# Fitting an antibody to a mixed surface on acylphosphatase

This site on an alphaproteobacterial acylphosphatase mixes greasy and charged chemistry. Methionine, leucine, isoleucine and tryptophan lie among acidic and basic side chains, beside a loop with exposed backbone groups. A binder has to cover the nonpolar parts while compensating any polar group it takes away from water.

The target sequence is: MTQIDQTQKFIMRGRFGADSFIPWMDRHARKLGLEKRIITASPERIEMAVKGPPALIDAMEMACSLGPIDIWVEDIECLPLNAMPKSDEPVGH

The starting antibody Fv is: VH: QVQLVQSGAEVKKPGSSVKVSCKASGGDFSRYKLHWVRQAPGQGLEWMGIIKAKKGKTYYNQRFKGRVTITADESTSTAYMELSSLRSEDTAVYYCARTGYGSGSKYTLNVWGQGTLVTVSS VL: DIVMTQTPLSLSVTPGQPASISCRSSQSLDDDDDYSYLHWYLQKPGQSPQLLIYEASKRASGVPDRFSGSGSGTDFTLKISRVEAEDVGVYYCMQSFVLDSTFGQGTKLEIK

Structure prediction before any mutation:
Amino acid sequence: MTQIDQTQKFIMRGRFGADSFIPWMDRHARKLGLEKRIITASPERIEMAVKGPPALIDAMEMACSLGPIDIWVEDIECLPLNAMPKSDEPVGH
Amino acid sequence: QVQLVQSGAEVKKPGSSVKVSCKASGGDFSRYKLHWVRQAPGQGLEWMGIIKAKKGKTYYNQRFKGRVTITADESTSTAYMELSSLRSEDTAVYYCARTGYGSGSKYTLNVWGQGTLVTVSS
Amino acid sequence: DIVMTQTPLSLSVTPGQPASISCRSSQSLDDDDDYSYLHWYLQKPGQSPQLLIYEASKRASGVPDRFSGSGSGTDFTLKISRVEAEDVGVYYCMQSFVLDSTFGQGTKLEIK
Repeated sequence: MTQIDQTQKFIMRGRFGADSFIPWMDRHARKLGLEKRIITASPERIEMAVKGPPALIDAMEMACSLGPIDIWVEDIECLPLNAMPKSDEPVGH
Repeated sequence: QVQLVQSGAEVKKPGSSVKVSCKASGGDFSRYKLHWVRQAPGQGLEWMGIIKAKKGKTYYNQRFKGRVTITADESTSTAYMELSSLRSEDTAVYYCARTGYGSGSKYTLNVWGQGTLVTVSS
Repeated sequence: DIVMTQTPLSLSVTPGQPASISCRSSQSLDDDDDYSYLHWYLQKPGQSPQLLIYEASKRASGVPDRFSGSGSGTDFTLKISRVEAEDVGVYYCMQSFVLDSTFGQGTKLEIK
């Protein structure tokens, strides 16, 4: 049985002031074989697209809910994406 | 202080299912991440899975995929673990445990329930 | 899975003497930020496990300072500077570097 890749948007809220979260997410996505694209990022909110097998996207969501030691993730909302967002979309409007 | 109180001991036949409850008090259950860990008699600890109490997202140890189901009911502040197709080697004490809220403690099993003995025998 | 190996599996100690427990992982548990995702638990007889040490070296609330943890990468150590009767039980290391957490086999500490 062949699994079909999905793309989901992760909307994450929390305390992301430390510089550790994005490199941490890059490492974890790479280990899971997932593609990841940051859509927007601020100290309180990160939106990113994650593409790959559904089961691995679920694992990434759970891992992000914990995150690296020096950040705090309050909530993650995951939404299916119809298309990959462009890198030049407005940030923090 | 957060407390986790589990349901009582159960005796089950092979091939049946068991559902263990874990009721939380003393905190905001919607922010909990709850783990389930089991311990066979005289053996070590085995991680089974995790649930986010809000929205109920789960991730399971691959060893138990297909046999374990973890759920949460926010209205009663209770998580559940159901293990199906029971075998004698599933005889164990089953624990629920919550992660800490602090930055370092969020990767730990900080608060544990008292454990629930499940005995599977013919 | 990350395999966690504890040595010794059993330890018998005279009260007041030190004890040392080793935990080795099959791969590094360190984050790029020098954090180690290695934790220690004590399960006293008839009780649920309780957290002792987190992030390799930090004591949990209420844990006496005779307990200390050290190590990084793949090699970690729990030390008890002066063993007391209340320290009897089984000590487990646990990794949380990946979501599929795993425990060491346990080290049973007994009083001689």

All structures and binding outcomes here are computed predictions, and none comes from an experiment. Each step makes one mutation in the incumbent, the best design so far. Binder residues are labelled heavy or light, and numbering runs sequentially along each chain.

## The strand at the edge

Step 1 changes heavy R to Y at position 31, where the arginine forms a salt bridge with target E74. Predicted affinity stays about level, and the incumbent remains. The tyrosine only grazes E74, which suggests that this bridge contributes little.

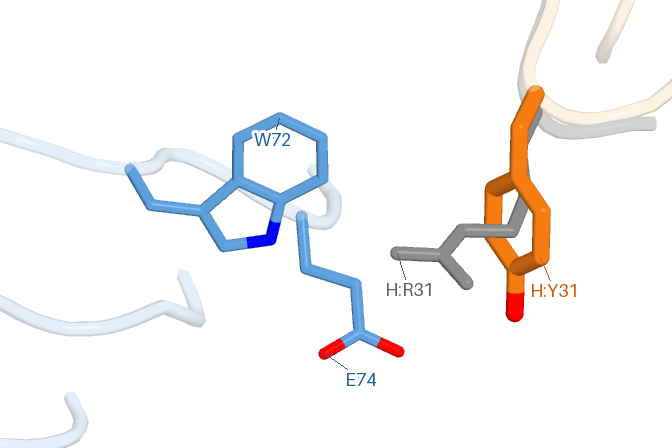
Heavy R to Y at position 31 near target W72 and E74, with the old side chain gray, the new one orange and target residues blue. Only one of the repeated predictions is pictured each time, with dashes for its possible hydrogen bonds; the description keeps to bonds found in a majority of the models.

## The helices and the neighboring loop

Light L99 rests against target A59 and M62, and step 2 makes it aromatic: L to F at position 99. The variant scores below the incumbent. It has no reliable predicted pose, so one can only suspect that the ring is too bulky for this spot.

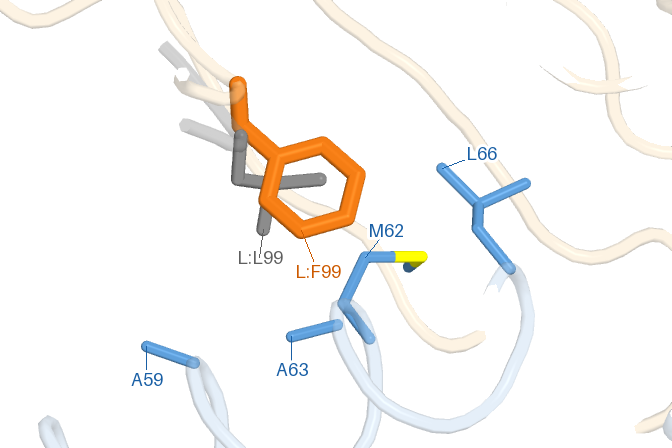
Light L to F at position 99, with target A59, M62, A63 and L66.

Step 3 mutates another partner of target M62, with heavy I to W at position 50. Predicted affinity falls. The placement of the antibody becomes uncertain, perhaps because an indole cannot fit where the compact isoleucine does.

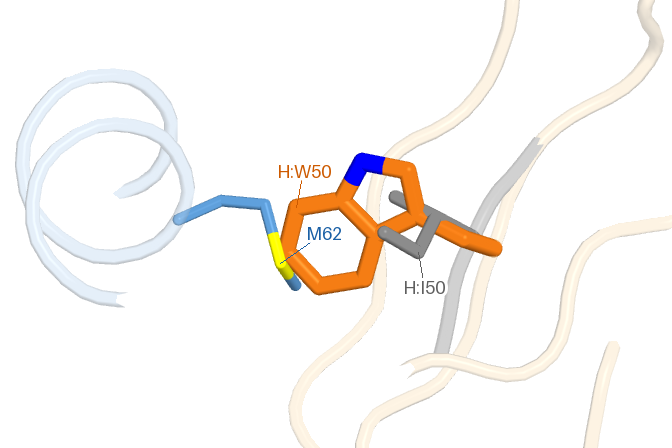
Heavy I to W at position 50, laid onto the earlier design's pose beside target M62.

In step 4, light D to S at position 31 replaces an aspartate that pairs with target R27. The result is a poorer predicted binder, with no dependable structure to inspect. Losing the negative charge opposite the arginine is a plausible cause.

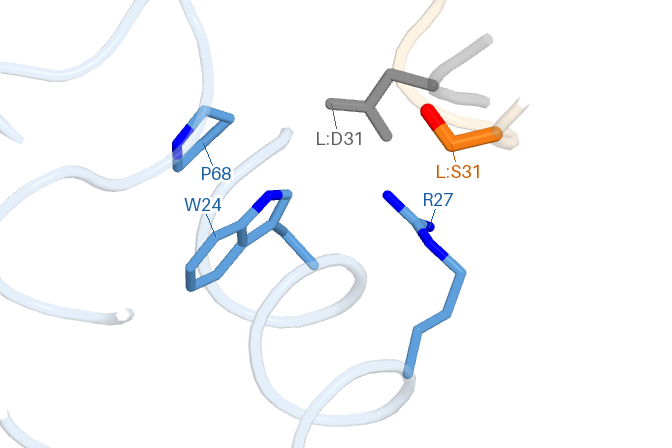
Light D to S at position 31, with target W24, R27 and P68.

Heavy Y59 lies against target A59, and step 5 changes it from Y to D. This design scores below the incumbent, and its binding geometry is unresolved. A short carboxylate probably cannot stand in for a broad ring over an alanine.

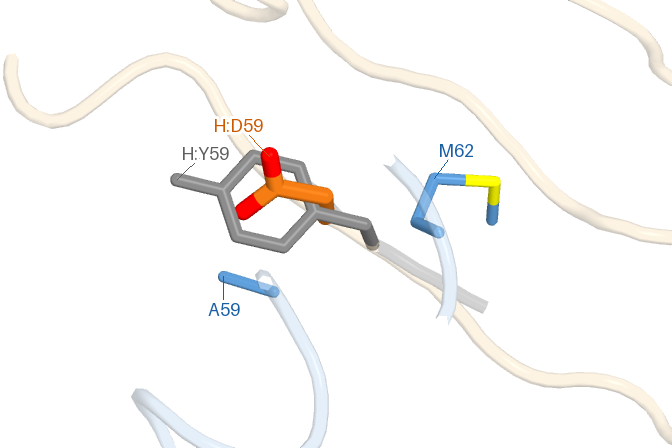
Heavy Y to D at position 59, with target A59 and M62.

Step 6, light Y to F at position 35, takes the hydroxyl off a ring that contacts target I69. Predicted affinity drops. No trustworthy pose emerges, but since only the hydroxyl differs, its polarity or hydrogen bonding likely matters.

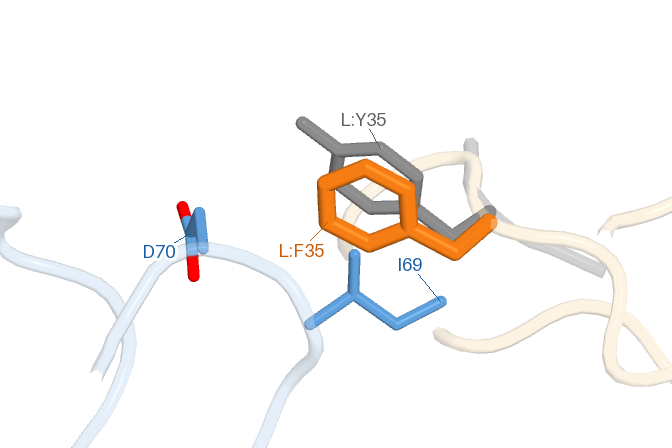
Light Y to F at position 35, with target I69 and D70.

Step 7 returns to the tyrosine over target A59, with heavy Y to M at position 59. The variant is a poorer predicted binder and cannot be placed with confidence. As neither an acid nor a flexible nonpolar chain substitutes, the tyrosine's shape or hydroxyl seems to count.

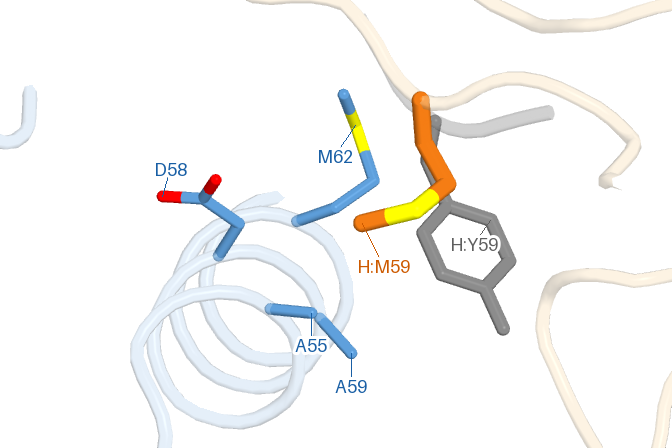
Heavy Y to M at position 59, with target A55, D58, A59 and M62.

Light Y37 leans on target I69, and step 8 makes the mutation Y to W at position 37. It scores below the incumbent. The modelled complex is too uncertain to read, though the larger ring may crowd the target loop.

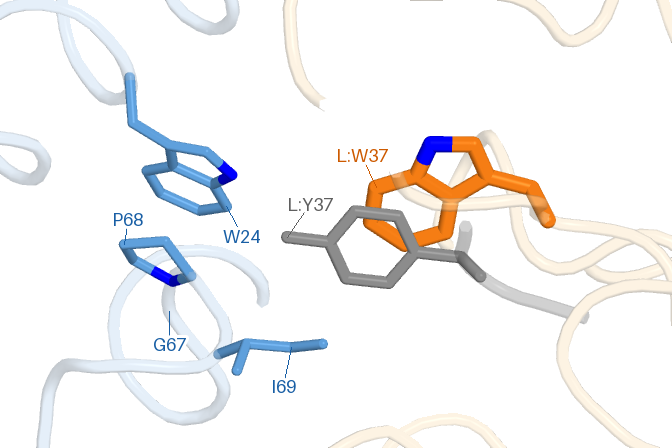
Light Y to W at position 37, with target W24, G67, P68 and I69.

Step 9 changes another neighbor of target I69, with light E to I at position 55. Predicted affinity rises sharply, and this design becomes the incumbent. The new isoleucine hardly reaches I69, so direct packing does not explain the gain. Elsewhere, light Y35 gains a hydrogen bond to target D70 and heavy K54 a salt bridge to target D75, while heavy K52 loses its hydrogen bond to target S65. Removing a carboxylate from beside a greasy residue may lower the cost of shedding water and let the interface settle differently.

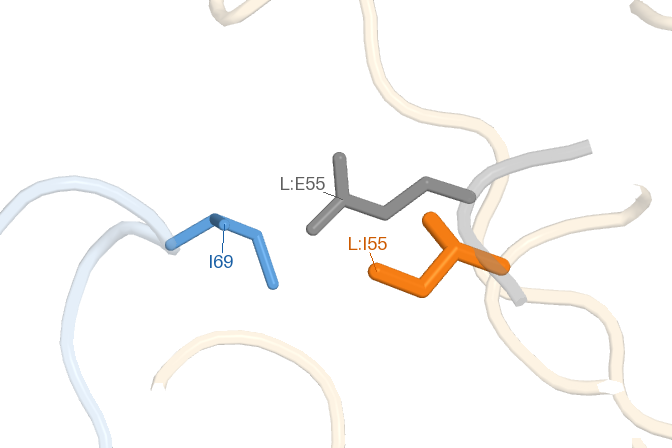
Light E to I at position 55, with target I69.

## The acidic stretch of helix

Heavy K57 lies along target D58, E61 and M62, forming salt bridges with both acids. Step 10 changes K to L at position 57. The variant is a better predicted binder and takes over as incumbent. Leucine keeps contact with the same residues, while heavy K55 replaces heavy K52 as the partner of target E61. Position 57 may mainly need to supply nonpolar surface, with a nearby lysine handling the charge.

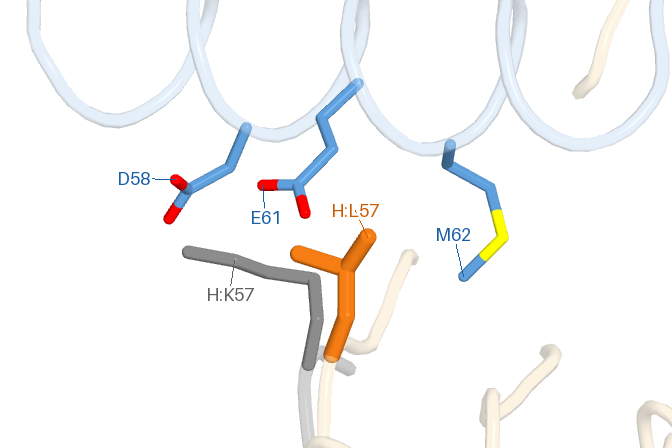
Heavy K to L at position 57, with target D58, E61 and M62.

## Between the loop and target W24 and R27

In the incumbent, heavy S103 hydrogen-bonds to the backbone of target I69. Step 11 changes S to P at position 103. Predicted affinity barely moves, so serine stays. Proline nestles against I69, apparently trading a polar contact for a nonpolar one of similar worth.

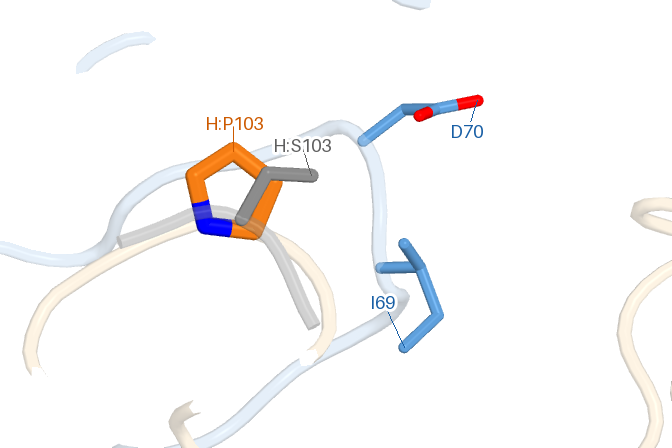
Heavy S to P at position 103, with target I69 and D70.

Step 12 is light D to V at position 31, where the aspartate now hydrogen-bonds to target W24 as well as pairing with R27. The design scores below the incumbent. Valine and light F97 touch R27, but light D32 also loses its bridge to that arginine. Heavy S103 loses its backbone bond, and light D33 comes near the like charge of target D70. With serine and valine both falling short, the carboxylate looks like the useful feature.

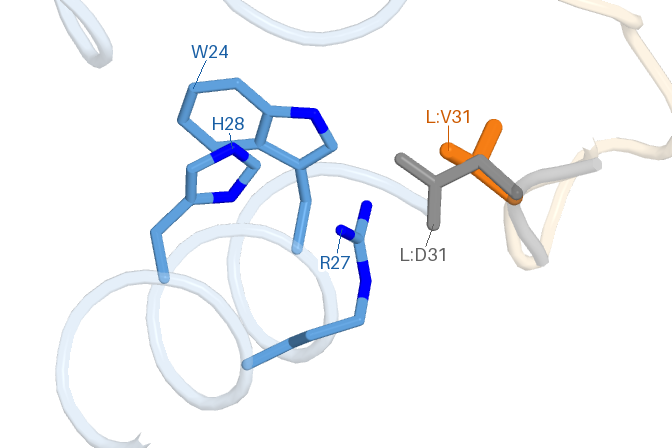
Light D to V at position 31, with target W24, R27 and H28.

Heavy Y107 covers target L66, G67 and I69 and hydrogen-bonds to the G67 backbone. Step 13 changes Y to H at position 107. Predicted affinity rises, and the mutation is carried forward. Histidine keeps the backbone bond and now sits against target W24, as does light Y37. Heavy K33 gains a hydrogen bond to target S65, light D32 shifts from target R27 to P23, and light D31 loses its bond to W24. The smaller ring may permit a closer fit, although so many shifts obscure the cause.

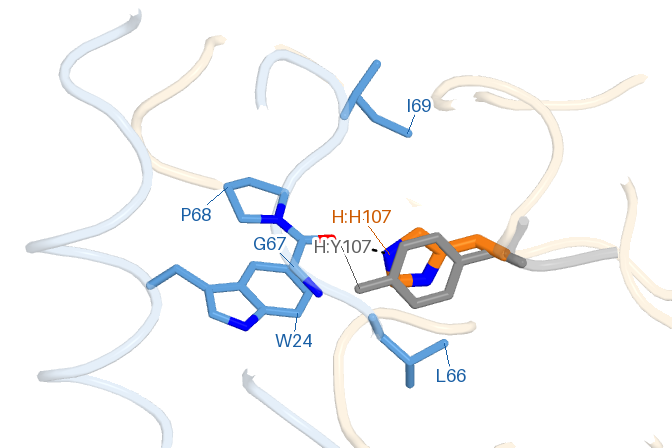
Heavy Y to H at position 107, with target W24, L66, G67, P68 and I69.

## The rim and the helix face

Step 14 introduces heavy G to E at position 102, which only skims target W72. It scores about the same as the incumbent and is not kept. Glutamate likewise has little contact with W72, which probably explains the indifference, although heavy S103 gains a bond to the backbone of target I71.

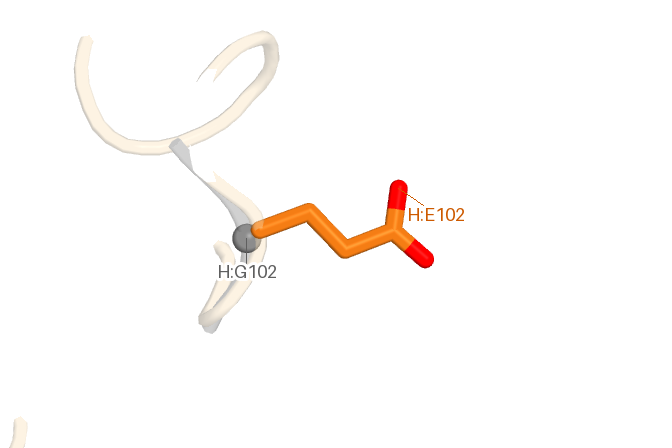
Heavy G to E at position 102, with no target residue close enough to draw.

Light D33 touches target S20, and step 15 changes D to W at position 33. Predicted affinity is essentially unchanged, and the incumbent stands. Tryptophan spreads over target D19, S20 and P23, but light D31 loses its bridge to target R27 and light D32 leaves P23. The gains and losses may cancel.

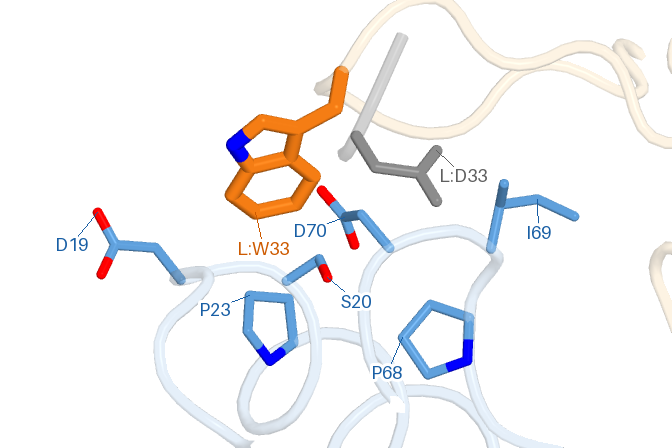
Light D to W at position 33, with target residues including D19, S20 and P23.

Step 16 changes heavy K to F at position 33, where lysine contacts target M62, S65 and L66 and hydrogen-bonds to S65. The variant is a comparable predicted binder, so lysine remains. Phenylalanine covers the same residues without the hydrogen bond, suggesting that coverage matters more than charge here.

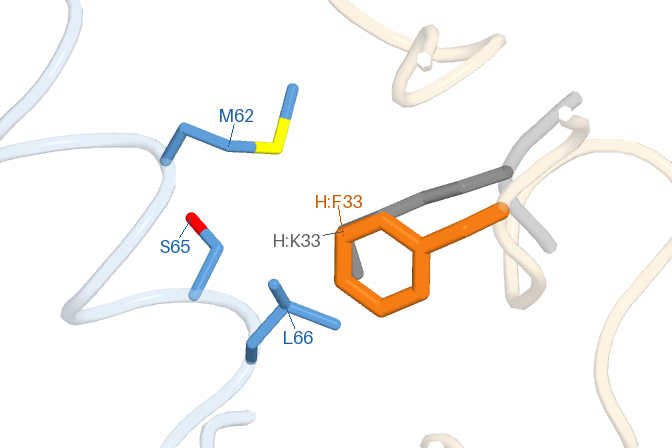
Heavy K to F at position 33, with target M62, S65 and L66.

## What this surface asks of a binder

The best design comes from step 13 and combines light E to I at position 55, heavy K to L at position 57 and heavy Y to H at position 107. It is a far better predicted binder than the start, with a confidently modelled interface.

Its sequence is: VH: QVQLVQSGAEVKKPGSSVKVSCKASGGDFSRYKLHWVRQAPGQGLEWMGIIKAKKGLTYYNQRFKGRVTITADESTSTAYMELSSLRSEDTAVYYCARTGYGSGSKHTLNVWGQGTLVTVSS VL: DIVMTQTPLSLSVTPGQPASISCRSSQSLDDDDDYSYLHWYLQKPGQSPQLLIYIASKRASGVPDRFSGSGSGTDFTLKISRVEAEDVGVYYCMQSFVLDSTFGQGTKLEIK

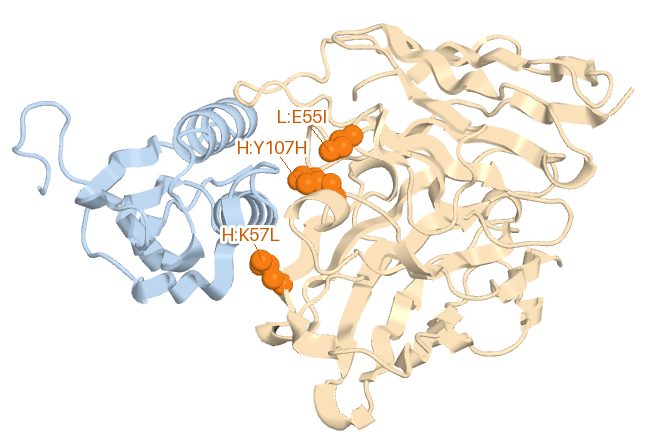
The whole final complex, with the target pale blue, the binder pale orange and side chains that differ from the start as orange spheres.

Along the helix bearing target A59 and M62, the predictions favor medium-sized aliphatic side chains at heavy 50, heavy 57 and light 99, with tyrosine at heavy 59. Heavy K55 supplies a countercharge for target E61, and heavy 33 accepts lysine or phenylalanine.

Around target I69, they favor isoleucine over glutamate at light 55, which does contact I69 in the final model. They also favor tyrosines at light 35 and 37, which hydrogen-bond to target D70 and the I69 backbone respectively. Histidine at heavy 107 bonds to the loop backbone while touching target W24, and heavy K106, never mutated here, also holds that backbone. Opposite target R27, aspartate is preferred at light 31.

The predictions argue against larger aromatics at heavy 50, light 99 and light 37, and against removing the light 35 hydroxyl, the heavy 59 tyrosine or the light 31 charge. The mutations tried at heavy 31, 102 and 103 and light 33 make little difference, even when they add contacts.